# Antibody Fv variants against 4-oxalocrotonate tautomerase

Target, 4-oxalocrotonate tautomerase from Enterobacterales: MPGVTLTLSGSKNERLTKECVLLATQITCDILKKNSFETMVIVKYIDREDWFIDGKNLVEWGKNSFRLEVTVVDETCSKDQKAAYQKAIYTAMDQVIENLHPQSNVHVIDCKAASYGYTGITQEYRYQHKDEFY

Starting Fv, numbered sequentially along each chain: VH: QVQLVQSGAEVKKPGASVKVSCKASGYISPYDRVHWVRQAPGQGLEWMGYISPLIDITKYAQNFQDRVTMTRDTSISTAYMELSRLRSDDTAVYYCARNNFVVRFEDDRTYWGQGTTVTVSS VL: DIVMSQSPSSLSASVGDRVTITCKSSQSLRPNPDGPIYLAWYQQKPGKSPKLLIYWADTRESGVPDRFSGSGSGTDFTLTISSLQPEDFATYYCQQNYKGLTFGQGTKLEIK

Here is the predicted structure of the unmutated complex.
């Protein structure tokens, strides 16, 4: 189950949240080859005045920004998939976020299967006992 | 190959509405946008807005914001543009156009429908 | 909306001439220095849908003759036809595809 944390600058915006969640979910599924029903997205908003790049806040830049972190089970996503994910997420967010700062970033975080899980079951256990899960 | 087939010509009176359809005959990526662009006789190409059919997100050009509605029916791969409160200067050829907006799947080839002539006259 | 300003509005030329059409956008069409330039050039003949010539400011679409070339970055762009042919008489549009599909006003290219 990929866990996505998406941090957006500015005040909460229901339309922007909907657009970003749908795009993040779809791109995570298409490129990282994950299931949508297993993809969790949490959205946070941080005031532009509290978001600094090169020591200037986003108000001073006249920009908006995002940060996306996705946690995946280690060894399930290739370097090529991660590179494609970087490009796809940034391009999609740039389309829906006005005046996007180019330092907006994506982190693909590989997590060891024994350290990652859902429903109280590790991904290591699911891998070793695939016949017990439907 | 994606082909876009639009509905037939329409004649409308001022004050009426028109709804033009645009049917895709092939696969449309979830990252595709269906744009609507019109061209009045002897005039340039005027963008009206787009819909992202699979995620149901729209953006309208400022000049059309209060009169245009874009919808879709994904079961028949069809997008719709409805323009209300028609005026004689809305007489134009209306095109749908499809492009991909995500770099991983981006393809700068824009596929155009054949155009739909809408005539608004008293 | 991103506004595209195109010049000239019309141009008369002879077969074999070199012609140049310019286009300006109201904002940068290269939002990332490492990314694409969201500028295209279209050709349109009467009664026909627009035909893509150039995308990413300088890349020819498949099947487009070498005499068509594009250049520019940021907000200023140029389409050049190096040796005009009889079939090149048409209206030319610049078009941004960064946010929406807005077009320049068009340049009508006529034979002398």
């Amino acid at each position: 189950m990929p866990g996505v944390t998406l941090t957006l600058s500015g005040s909460k915006n229901e339309r922007l949240t909907k657009e970003c969640v749908l795009l993040a979910t779809q791109i995570t599924c298409d490129i990282l080859k994950k299931n949508s029903f297993e993809t969790m997205v949490i959205v946070k908003y941080i005031d532009r005045e509290d978001w600094f790049i090169d020591g200037k806040n986003l108000v001073e830049w006249g920009k908006n920004s995002f940060r996306l972190e996705v946690t995946v089970v280690d060894e399930t996503c290739s370097k090529d998939q991660k590179a494609a994910y970087q490009k796809a997420i940034y391009t999609a967010m740039d389309q829906v976020i006005e005046n996007l700062h180019p330092q907006s970033n994506v982190h693909v975080i590989d997590c060891k299967a024994a350290s990652y899980g859902y429903t109280g079951i590790t991904q290591e256990y699911r891998y070793q006992h695939k016949d017990e899960f439907y | 190959q994606v082909q876009l087939v639009q509905s037939g010509a329409e004649v409308k009176k001022p004050g009426a509405s028109v709804k033009v359809s645009c049917k895709a005959s092939g696969y449309i990526s979830p990252y595709d946008r269906v744009h609507w662009v019109r061209q009045a006789p002897g005039q340039g190409l005027e963008w009206m807005g787009y819909i992202s059919p699979l995620i149901d997100i729209t953006k309208y050009a400022q000049n059309f914001q209060d009169r245009v509605t874009m919808t879709r029916d994904t079961s028949i791969s069809t997008a719709y543009m409805e323009l209300s409160r028609l005026r004689s200067d809305d007489t134009a050829v209306y095109y749908c156009a499809r492009n991909n907006f995500v770099v991983r799947f981006e393809d700068d080839r824009t596929y155009w429908g054949q155009g739909t002539t809408v005539t608004v006259s008293s | 909306d991103i506004v595209m300003s195109q010049s000239p509005s019309s141009l008369s030329a002879s077969v074999g001439d070199r012609v140049t059409i310019t286009c300006k956008s109201s904002q940068s069409l290269r939002p990332n220095p490492d990314g694409p330039i969201y500028l295209a050039w279209y050709q349109q003949k009467p009664g026909k849908s627009p035909k893509l010539l150039i995308y990413w400011a300088d890349t020819r679409e498949s099947g487009v003759p070498d005499r068509f070339s594009g250049s520019g970055s940021g907000t200023d762009f140029t389409l050049t036809i190096s040796s005009l042919q009889p079939e090149d008489f048409a209206t030319y549009y610049c078009q941004q595809n960064y946010k929406g599909l807005t077009f320049g006003q068009g340049t009508k290219l006529e034979i002398k």

All structures and outcomes here come from comparing computed predictions, and none is measured.

## The heavy-chain loops and the target helices

Round 1. If heavy-chain Y31→Q is made, the Fv is predicted to bind far worse than the starting design. The tyrosine, in CDR-H1, lies against target Q26, I27 and D30 and hydrogen-bonds to D30. Glutamine can also form hydrogen bonds but lacks the broad ring. The variant cannot be placed reliably on the target, so lost packing is only a likely explanation. The starting design remains the running best.

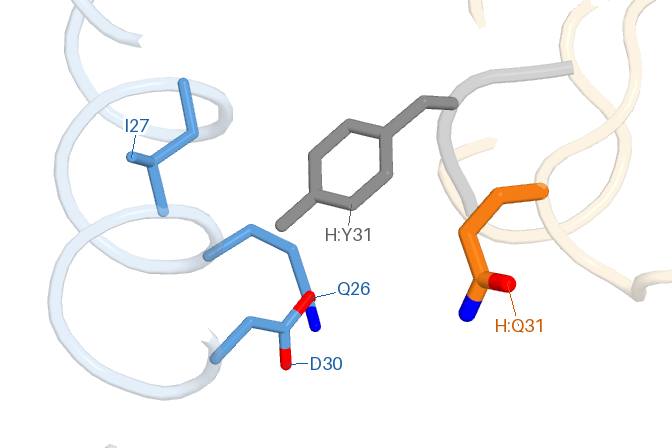
Heavy-chain Y31→Q laid onto the earlier pose, with the old side chain gray, the new one orange, and target Q26, I27 and D30 blue. The close-ups each come from a single predicted structure, whose polar contacts are dashed; the text counts only contacts that most of the models share.

Round 2. For heavy-chain V103→Q/R104→M, the model expects binding to fall sharply. In the starting CDR-H3, the valine rests on target T91 and the arginine on target I31 and A84. The swaps make the first position polar and strip the charge from the second. With no dependable pose and two changes at once, neither can be singled out, and both are dropped.

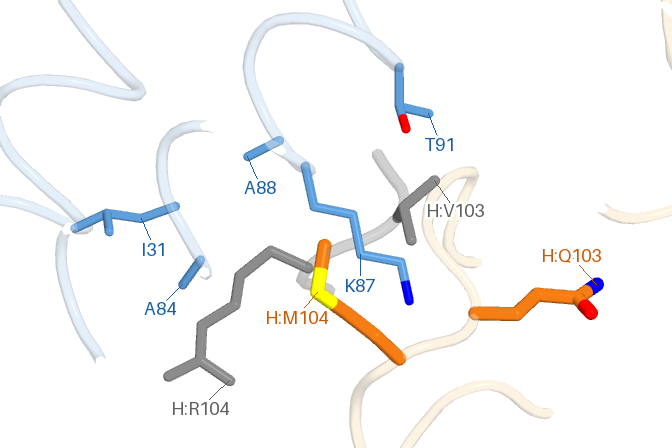
Heavy-chain V103→Q/R104→M laid onto the earlier pose, beside target I31, A84, K87, A88 and T91.

Round 3. Heavy-chain R33→S/I55→Y yields a binder predicted to grip the target far less firmly than the running best. The CDR-H1 arginine touches and hydrogen-bonds to target Q95, while the CDR-H2 isoleucine covers target L22 and L23. Serine may be too short for the first role, or tyrosine too bulky for the second, but the variant's placement is too uncertain to tell.

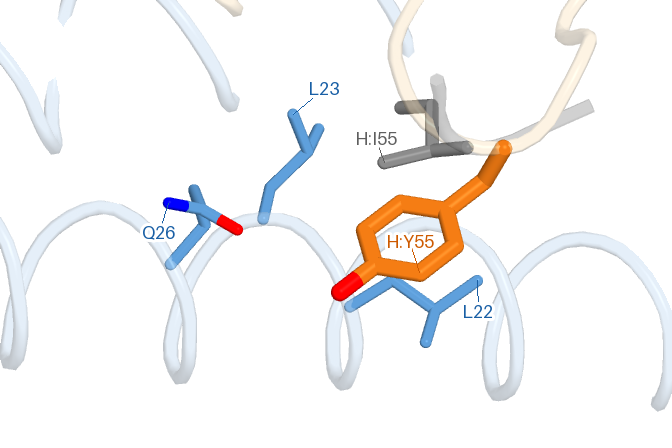
Heavy-chain I55→Y with target L22, L23 and Q26.

Round 4 looks at heavy-chain I57→T, and the predicted call is that it enhances binding. This CDR-H2 isoleucine sits against target E19, whereas the smaller, polar threonine only grazes it and may be a better neighbour for a carboxylate. The pose also shifts: heavy-chain L54, V102 and F105 gain contacts with target Q26, A92 and K87, respectively. In exchange, heavy-chain I55 leaves target L22, and the backbone of heavy-chain T58 loses its hydrogen bond to target R15. The benefit may owe as much to this reseating as to the threonine's own contact. The variant becomes the running best.

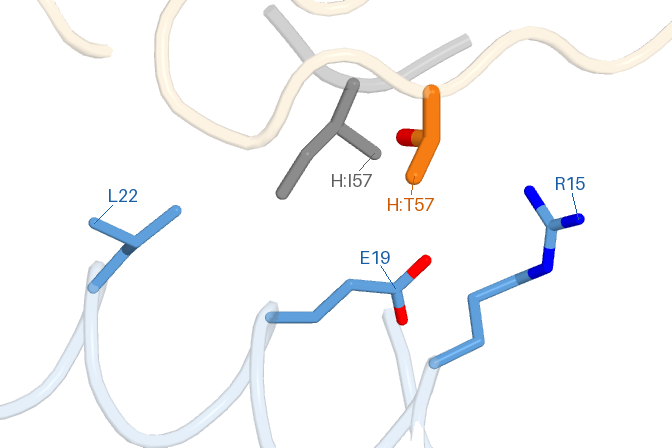
Heavy-chain I57→T with target R15, E19 and L22.

Round 5. With heavy-chain V102→W, the Fv is expected to bind far worse. This CDR-H3 valine fits among target I27, A88 and A92, a nonpolar patch spanning two helical stretches. Tryptophan keeps A88 but trades the other two for target I31. The heavy-chain T58 bond to target R15 returns, yet heavy-chain Y31 loses a hydrogen bond to the target Q26 backbone and heavy-chain F101 comes off target L23. The indole is probably too large to sit where valine does.

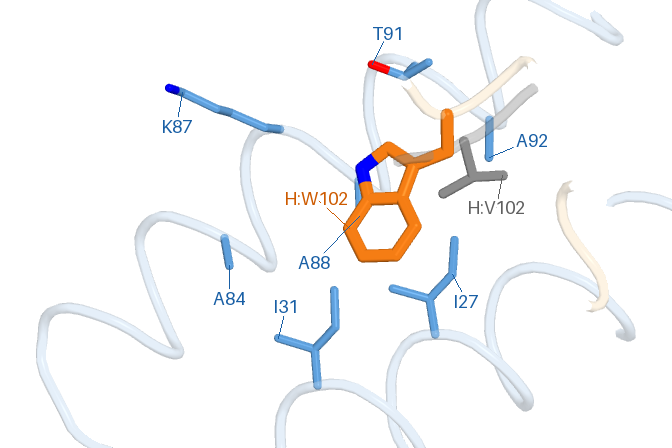
Heavy-chain V102→W among target I27, I31, A84, K87, A88, T91 and A92.

## CDR-H2 and neighbouring CDR-H1

Round 6. For heavy-chain L54→H, the model expects binding to fall. Leucine leans on target Q26, while the more polar histidine only brushes target L22 in a shifted pose. Heavy-chain I55 moves from target L23 to L22, heavy-chain T57 meets target K18, and heavy-chain K59 forms a salt bridge with target E98. These gains apparently do not repay the loss of the heavy-chain R33 hydrogen bond to target Q95 and the heavy-chain V102 contact with target A88.

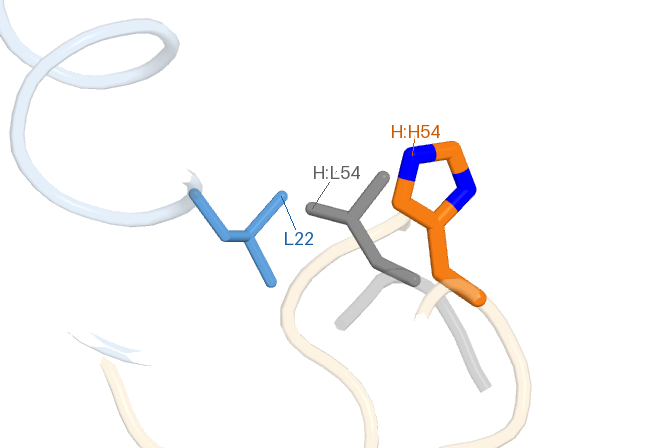
Heavy-chain L54→H near target L22, with the old binder laid onto the new pose.

Round 7. Heavy-chain R33→K gives a binder whose modelled grip is far weaker than that of the running best. Lysine keeps the charge and a hydrogen bond to target Q95, but loses the packing that arginine, with its flat guanidinium group, provides there. Heavy-chain L54, I55 and V102 also part from target Q26, L23 and I27, respectively. New contacts with target R15, L22 and D30 seem to be poor substitutes, so even a conservative swap can unsettle several loops.

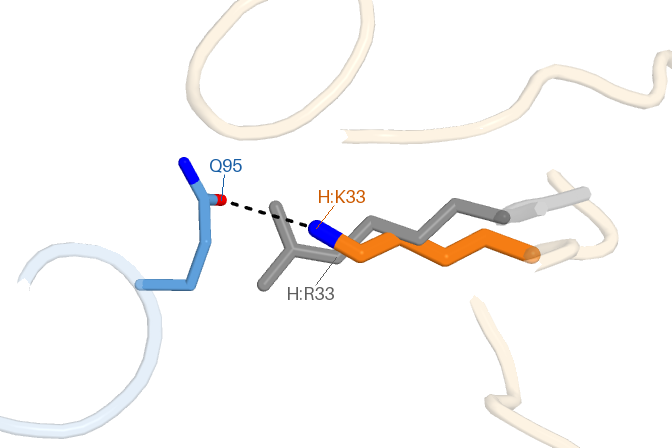
Heavy-chain R33→K with target Q95.

Round 8 takes up heavy-chain I55→M, which is predicted to reduce binding. Isoleucine touches target E19 and L23. Methionine keeps both and adds target L22 and a backbone hydrogen bond to target K18, with further contacts appearing elsewhere at target R15, L23 and T91. However, heavy-chain L54, V102 and F105 lose target Q26, I27 and K87, respectively. Where the contacts fall seems to matter more than how widely they spread, and isoleucine stays.

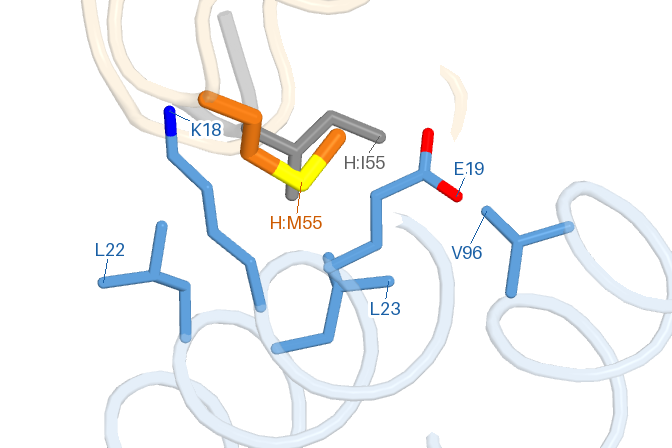
Heavy-chain I55→M with target K18, E19, L22, L23 and V96.

## CDR-H3 and the helix around target K87

Round 9. If heavy-chain V103→L/F105→W is made, the Fv is predicted to bind better. In the running best, the valine has no consistent partner, and the longer leucine just reaches target I31 and A88. Tryptophan lies against target K87, as phenylalanine does. A wider ring may cover more of the lysine's hydrocarbon stem, but the contacts change little and the credit cannot be divided between the swaps. Both join heavy-chain T57 in the running best.

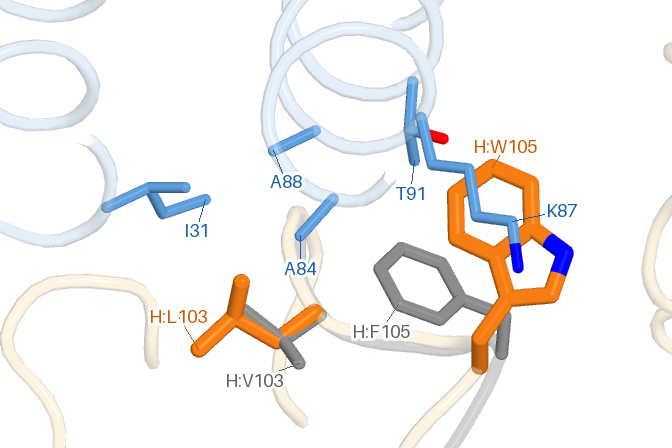
Heavy-chain V103→L/F105→W with target I31, A84, K87, A88 and T91.

## CDR-L3 and the loops facing target Q26

Round 10. For heavy-chain L54→G/light-chain Y98→H, the model expects binding to fall steeply. Glycine has no side chain to replace the leucine on target Q26. In CDR-L3, the tyrosine both lies against and hydrogen-bonds to target D94, and it makes a backbone hydrogen bond to target Q95. Histidine retains only the backbone bond. Each swap removes a contact, so this round alone cannot apportion the damage.

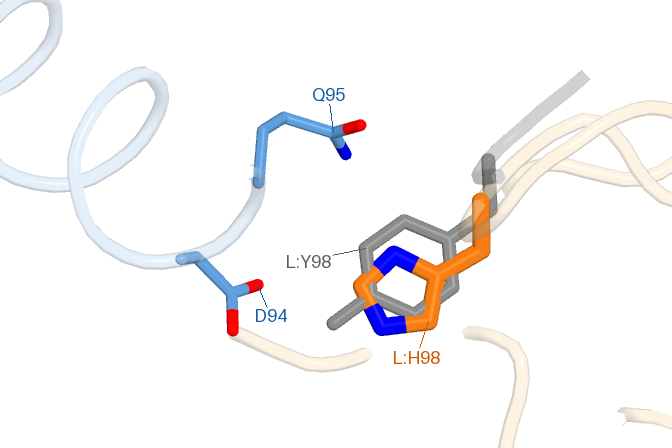
Light-chain Y98→H with target D94 and Q95.

Round 11. Light-chain Y98→R yields a binder expected to hold the target less firmly than the running best. Arginine forms a salt bridge with target D94 and keeps the backbone bond to target Q95, while light-chain K99 now leans on target D94. Pairing opposite charges looks attractive, but here it seems worth less than tyrosine's combination of ring packing and hydrogen bonding.

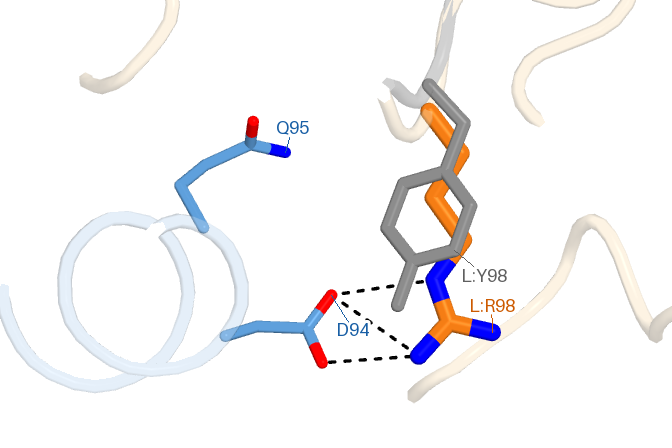
Light-chain Y98→R with target D94 and Q95.

Round 12 examines heavy-chain Y31→M, and the prediction is reduced binding. Methionine still covers target Q26, I27 and D30, but the hydrogen bonds to D30 and to the backbone of Q26 disappear. With the other contacts unchanged, this suggests that the tyrosine's polar interactions add something that nonpolar bulk cannot supply.

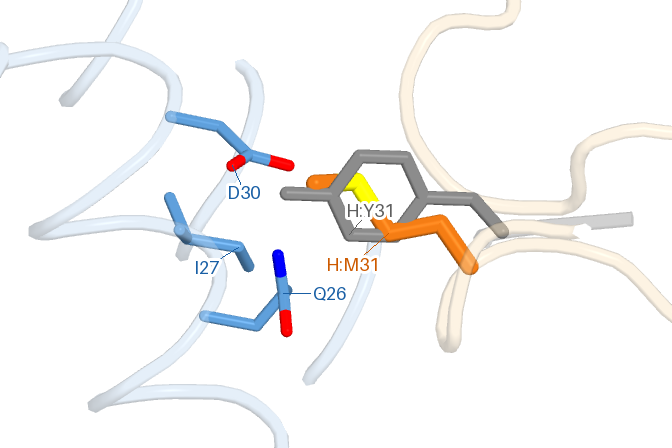
Heavy-chain Y31→M with target Q26, I27 and D30.

Round 13. If heavy-chain L54→I/W105→I is made, the computed binding is far worse. The first isoleucine, which branches closer to the backbone than leucine, fails to keep hold of target Q26. The second still meets target K87, though without an aromatic face. Either the missing contact or the smaller surface could be responsible.

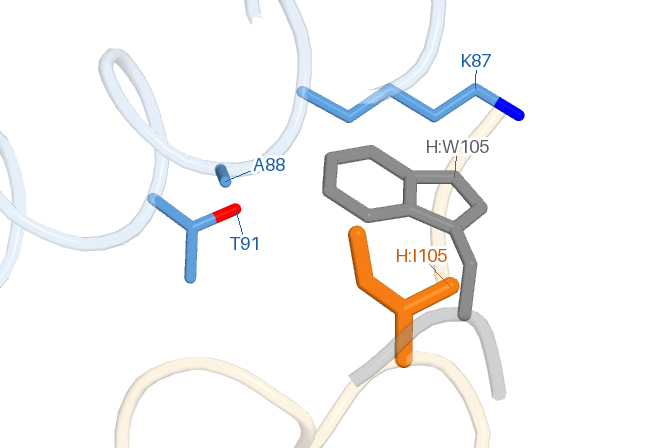
Heavy-chain W105→I with target K87, A88 and T91.

Round 14. For heavy-chain Y31→A, the model expects a large drop in binding. Alanine has neither the ring nor the hydroxyl that tyrosine presents to target Q26, I27 and D30, and no trustworthy pose emerges. Since glutamine also fares very poorly and methionine less so, the position appears to need a sizeable nonpolar surface first, with hydrogen bonding as an added benefit.

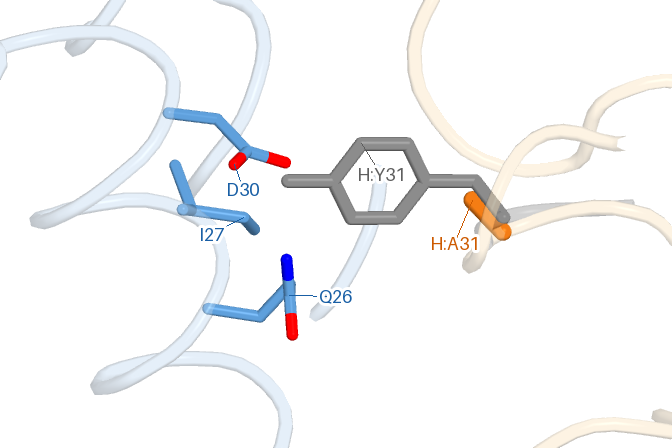
Heavy-chain Y31→A laid onto the earlier pose, beside target Q26, I27 and D30.

## The surface at target T91, D94 and Q95

Round 15. Heavy-chain R33→L/light-chain Y98→H produces a binder predicted to grip less firmly than the running best. Both positions lose their hydrogen bonds: leucine only skims target Q95, and histidine makes faint contact with target D94 and Q95. Heavy-chain P30 also leaves target Q26. Meanwhile, heavy-chain Y50 picks up a hydrogen bond to target Q95 and heavy-chain F101 reaches target A92, which may cushion the loss.

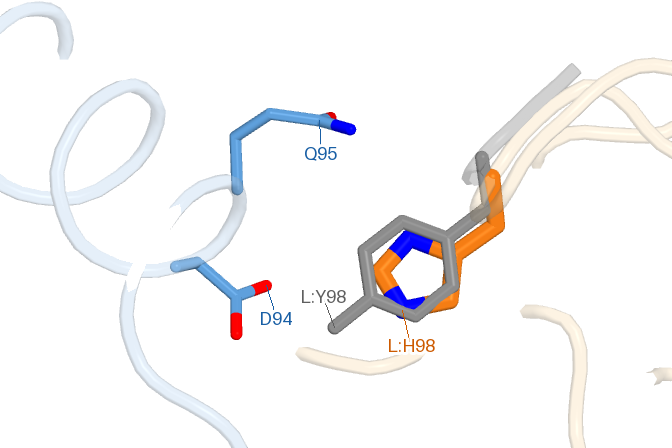
Light-chain Y98→H beside target D94 and Q95.

Round 16 turns to heavy-chain R104→P, and the predicted call is greatly reduced binding. In the running best, this arginine rests on target T91, whereas proline finds no lasting contact. Proline also restricts the backbone and lacks an amide hydrogen, so it may disturb the shape of CDR-H3, although no other contact changes to confirm this.

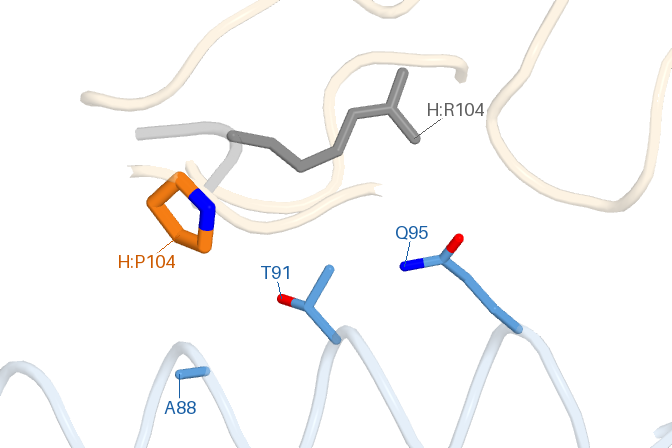
Heavy-chain R104→P with target A88, T91 and Q95.

Round 17. If light-chain Y98→H is made alone, the Fv is predicted to bind far worse. The backbone bond to target Q95 survives, but the packing and hydrogen bond with target D94 go, probably because histidine is too short. This swap could by itself account for a loss as large as that in round 10. The milder loss in round 15 suggests that its cost depends on the residues around it.

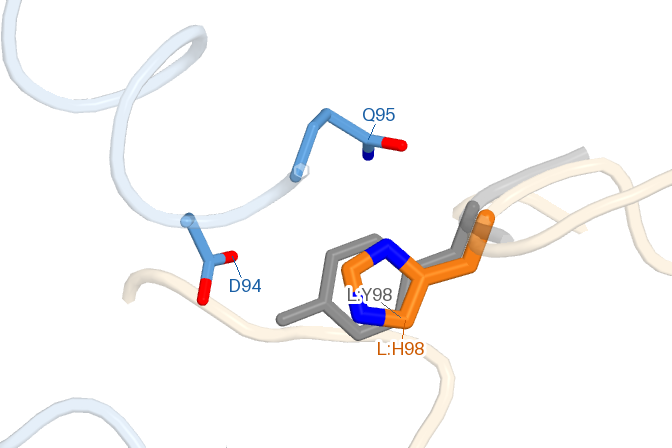
The single swap light-chain Y98→H with target D94 and Q95.

## The whole interface

The best design overall comes from round 9 and carries heavy-chain I57→T/V103→L/F105→W. It is predicted to bind far better than the start, with moderate confidence in the modelled interface.

Its sequence: VH: QVQLVQSGAEVKKPGASVKVSCKASGYISPYDRVHWVRQAPGQGLEWMGYISPLIDTTKYAQNFQDRVTMTRDTSISTAYMELSRLRSDDTAVYYCARNNFVLRWEDDRTYWGQGTTVTVSS VL: DIVMSQSPSSLSASVGDRVTITCKSSQSLRPNPDGPIYLAWYQQKPGKSPKLLIYWADTRESGVPDRFSGSGSGTDFTLTISSLQPEDFATYYCQQNYKGLTFGQGTKLEIK

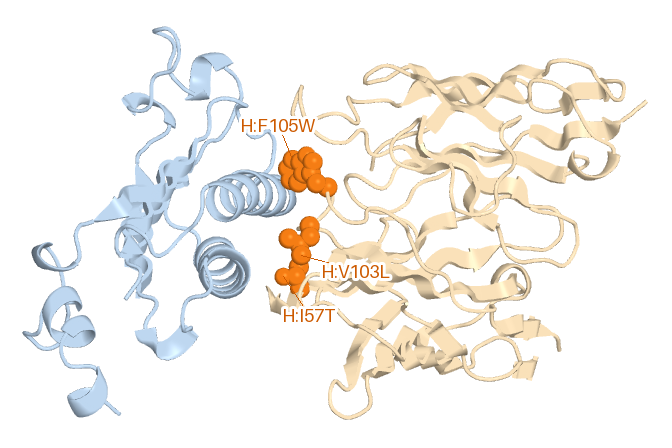
The whole final complex, with the target pale blue, the binder pale orange, and the side chains that differ from the start as orange spheres.

The predictions favor a binder that spans the target's helical stretches around E19–D30 and K87–Q95, with a tyrosine meeting an aspartate on each. Heavy-chain Y31 faces target D30 and light-chain Y98 faces target D94, both combining packing with hydrogen bonding. Arginine is preferred at heavy-chain 33, against target Q95. Between the helices, heavy-chain 102 does better with compact valine than with tryptophan. Heavy-chain F101, on target L23 and Q95, and light-chain K99, paired with target E98, also make contacts, though neither is varied.

In CDR-H2, the predictions favor leucine at 54 against target Q26, isoleucine at 55 against target E19 and L23, and a small polar threonine at 57, which hydrogen-bonds to target E19 in the final model. In CDR-H3, they favor keeping R104 and taking L103 and W105 together, with the indole on target K87.

They argue against replacing either tyrosine, placing a bulky ring at heavy-chain 102, or putting proline at heavy-chain 104. They also disfavor gaining new contacts at the expense of those on target Q26 and I27, even through swaps that look conservative.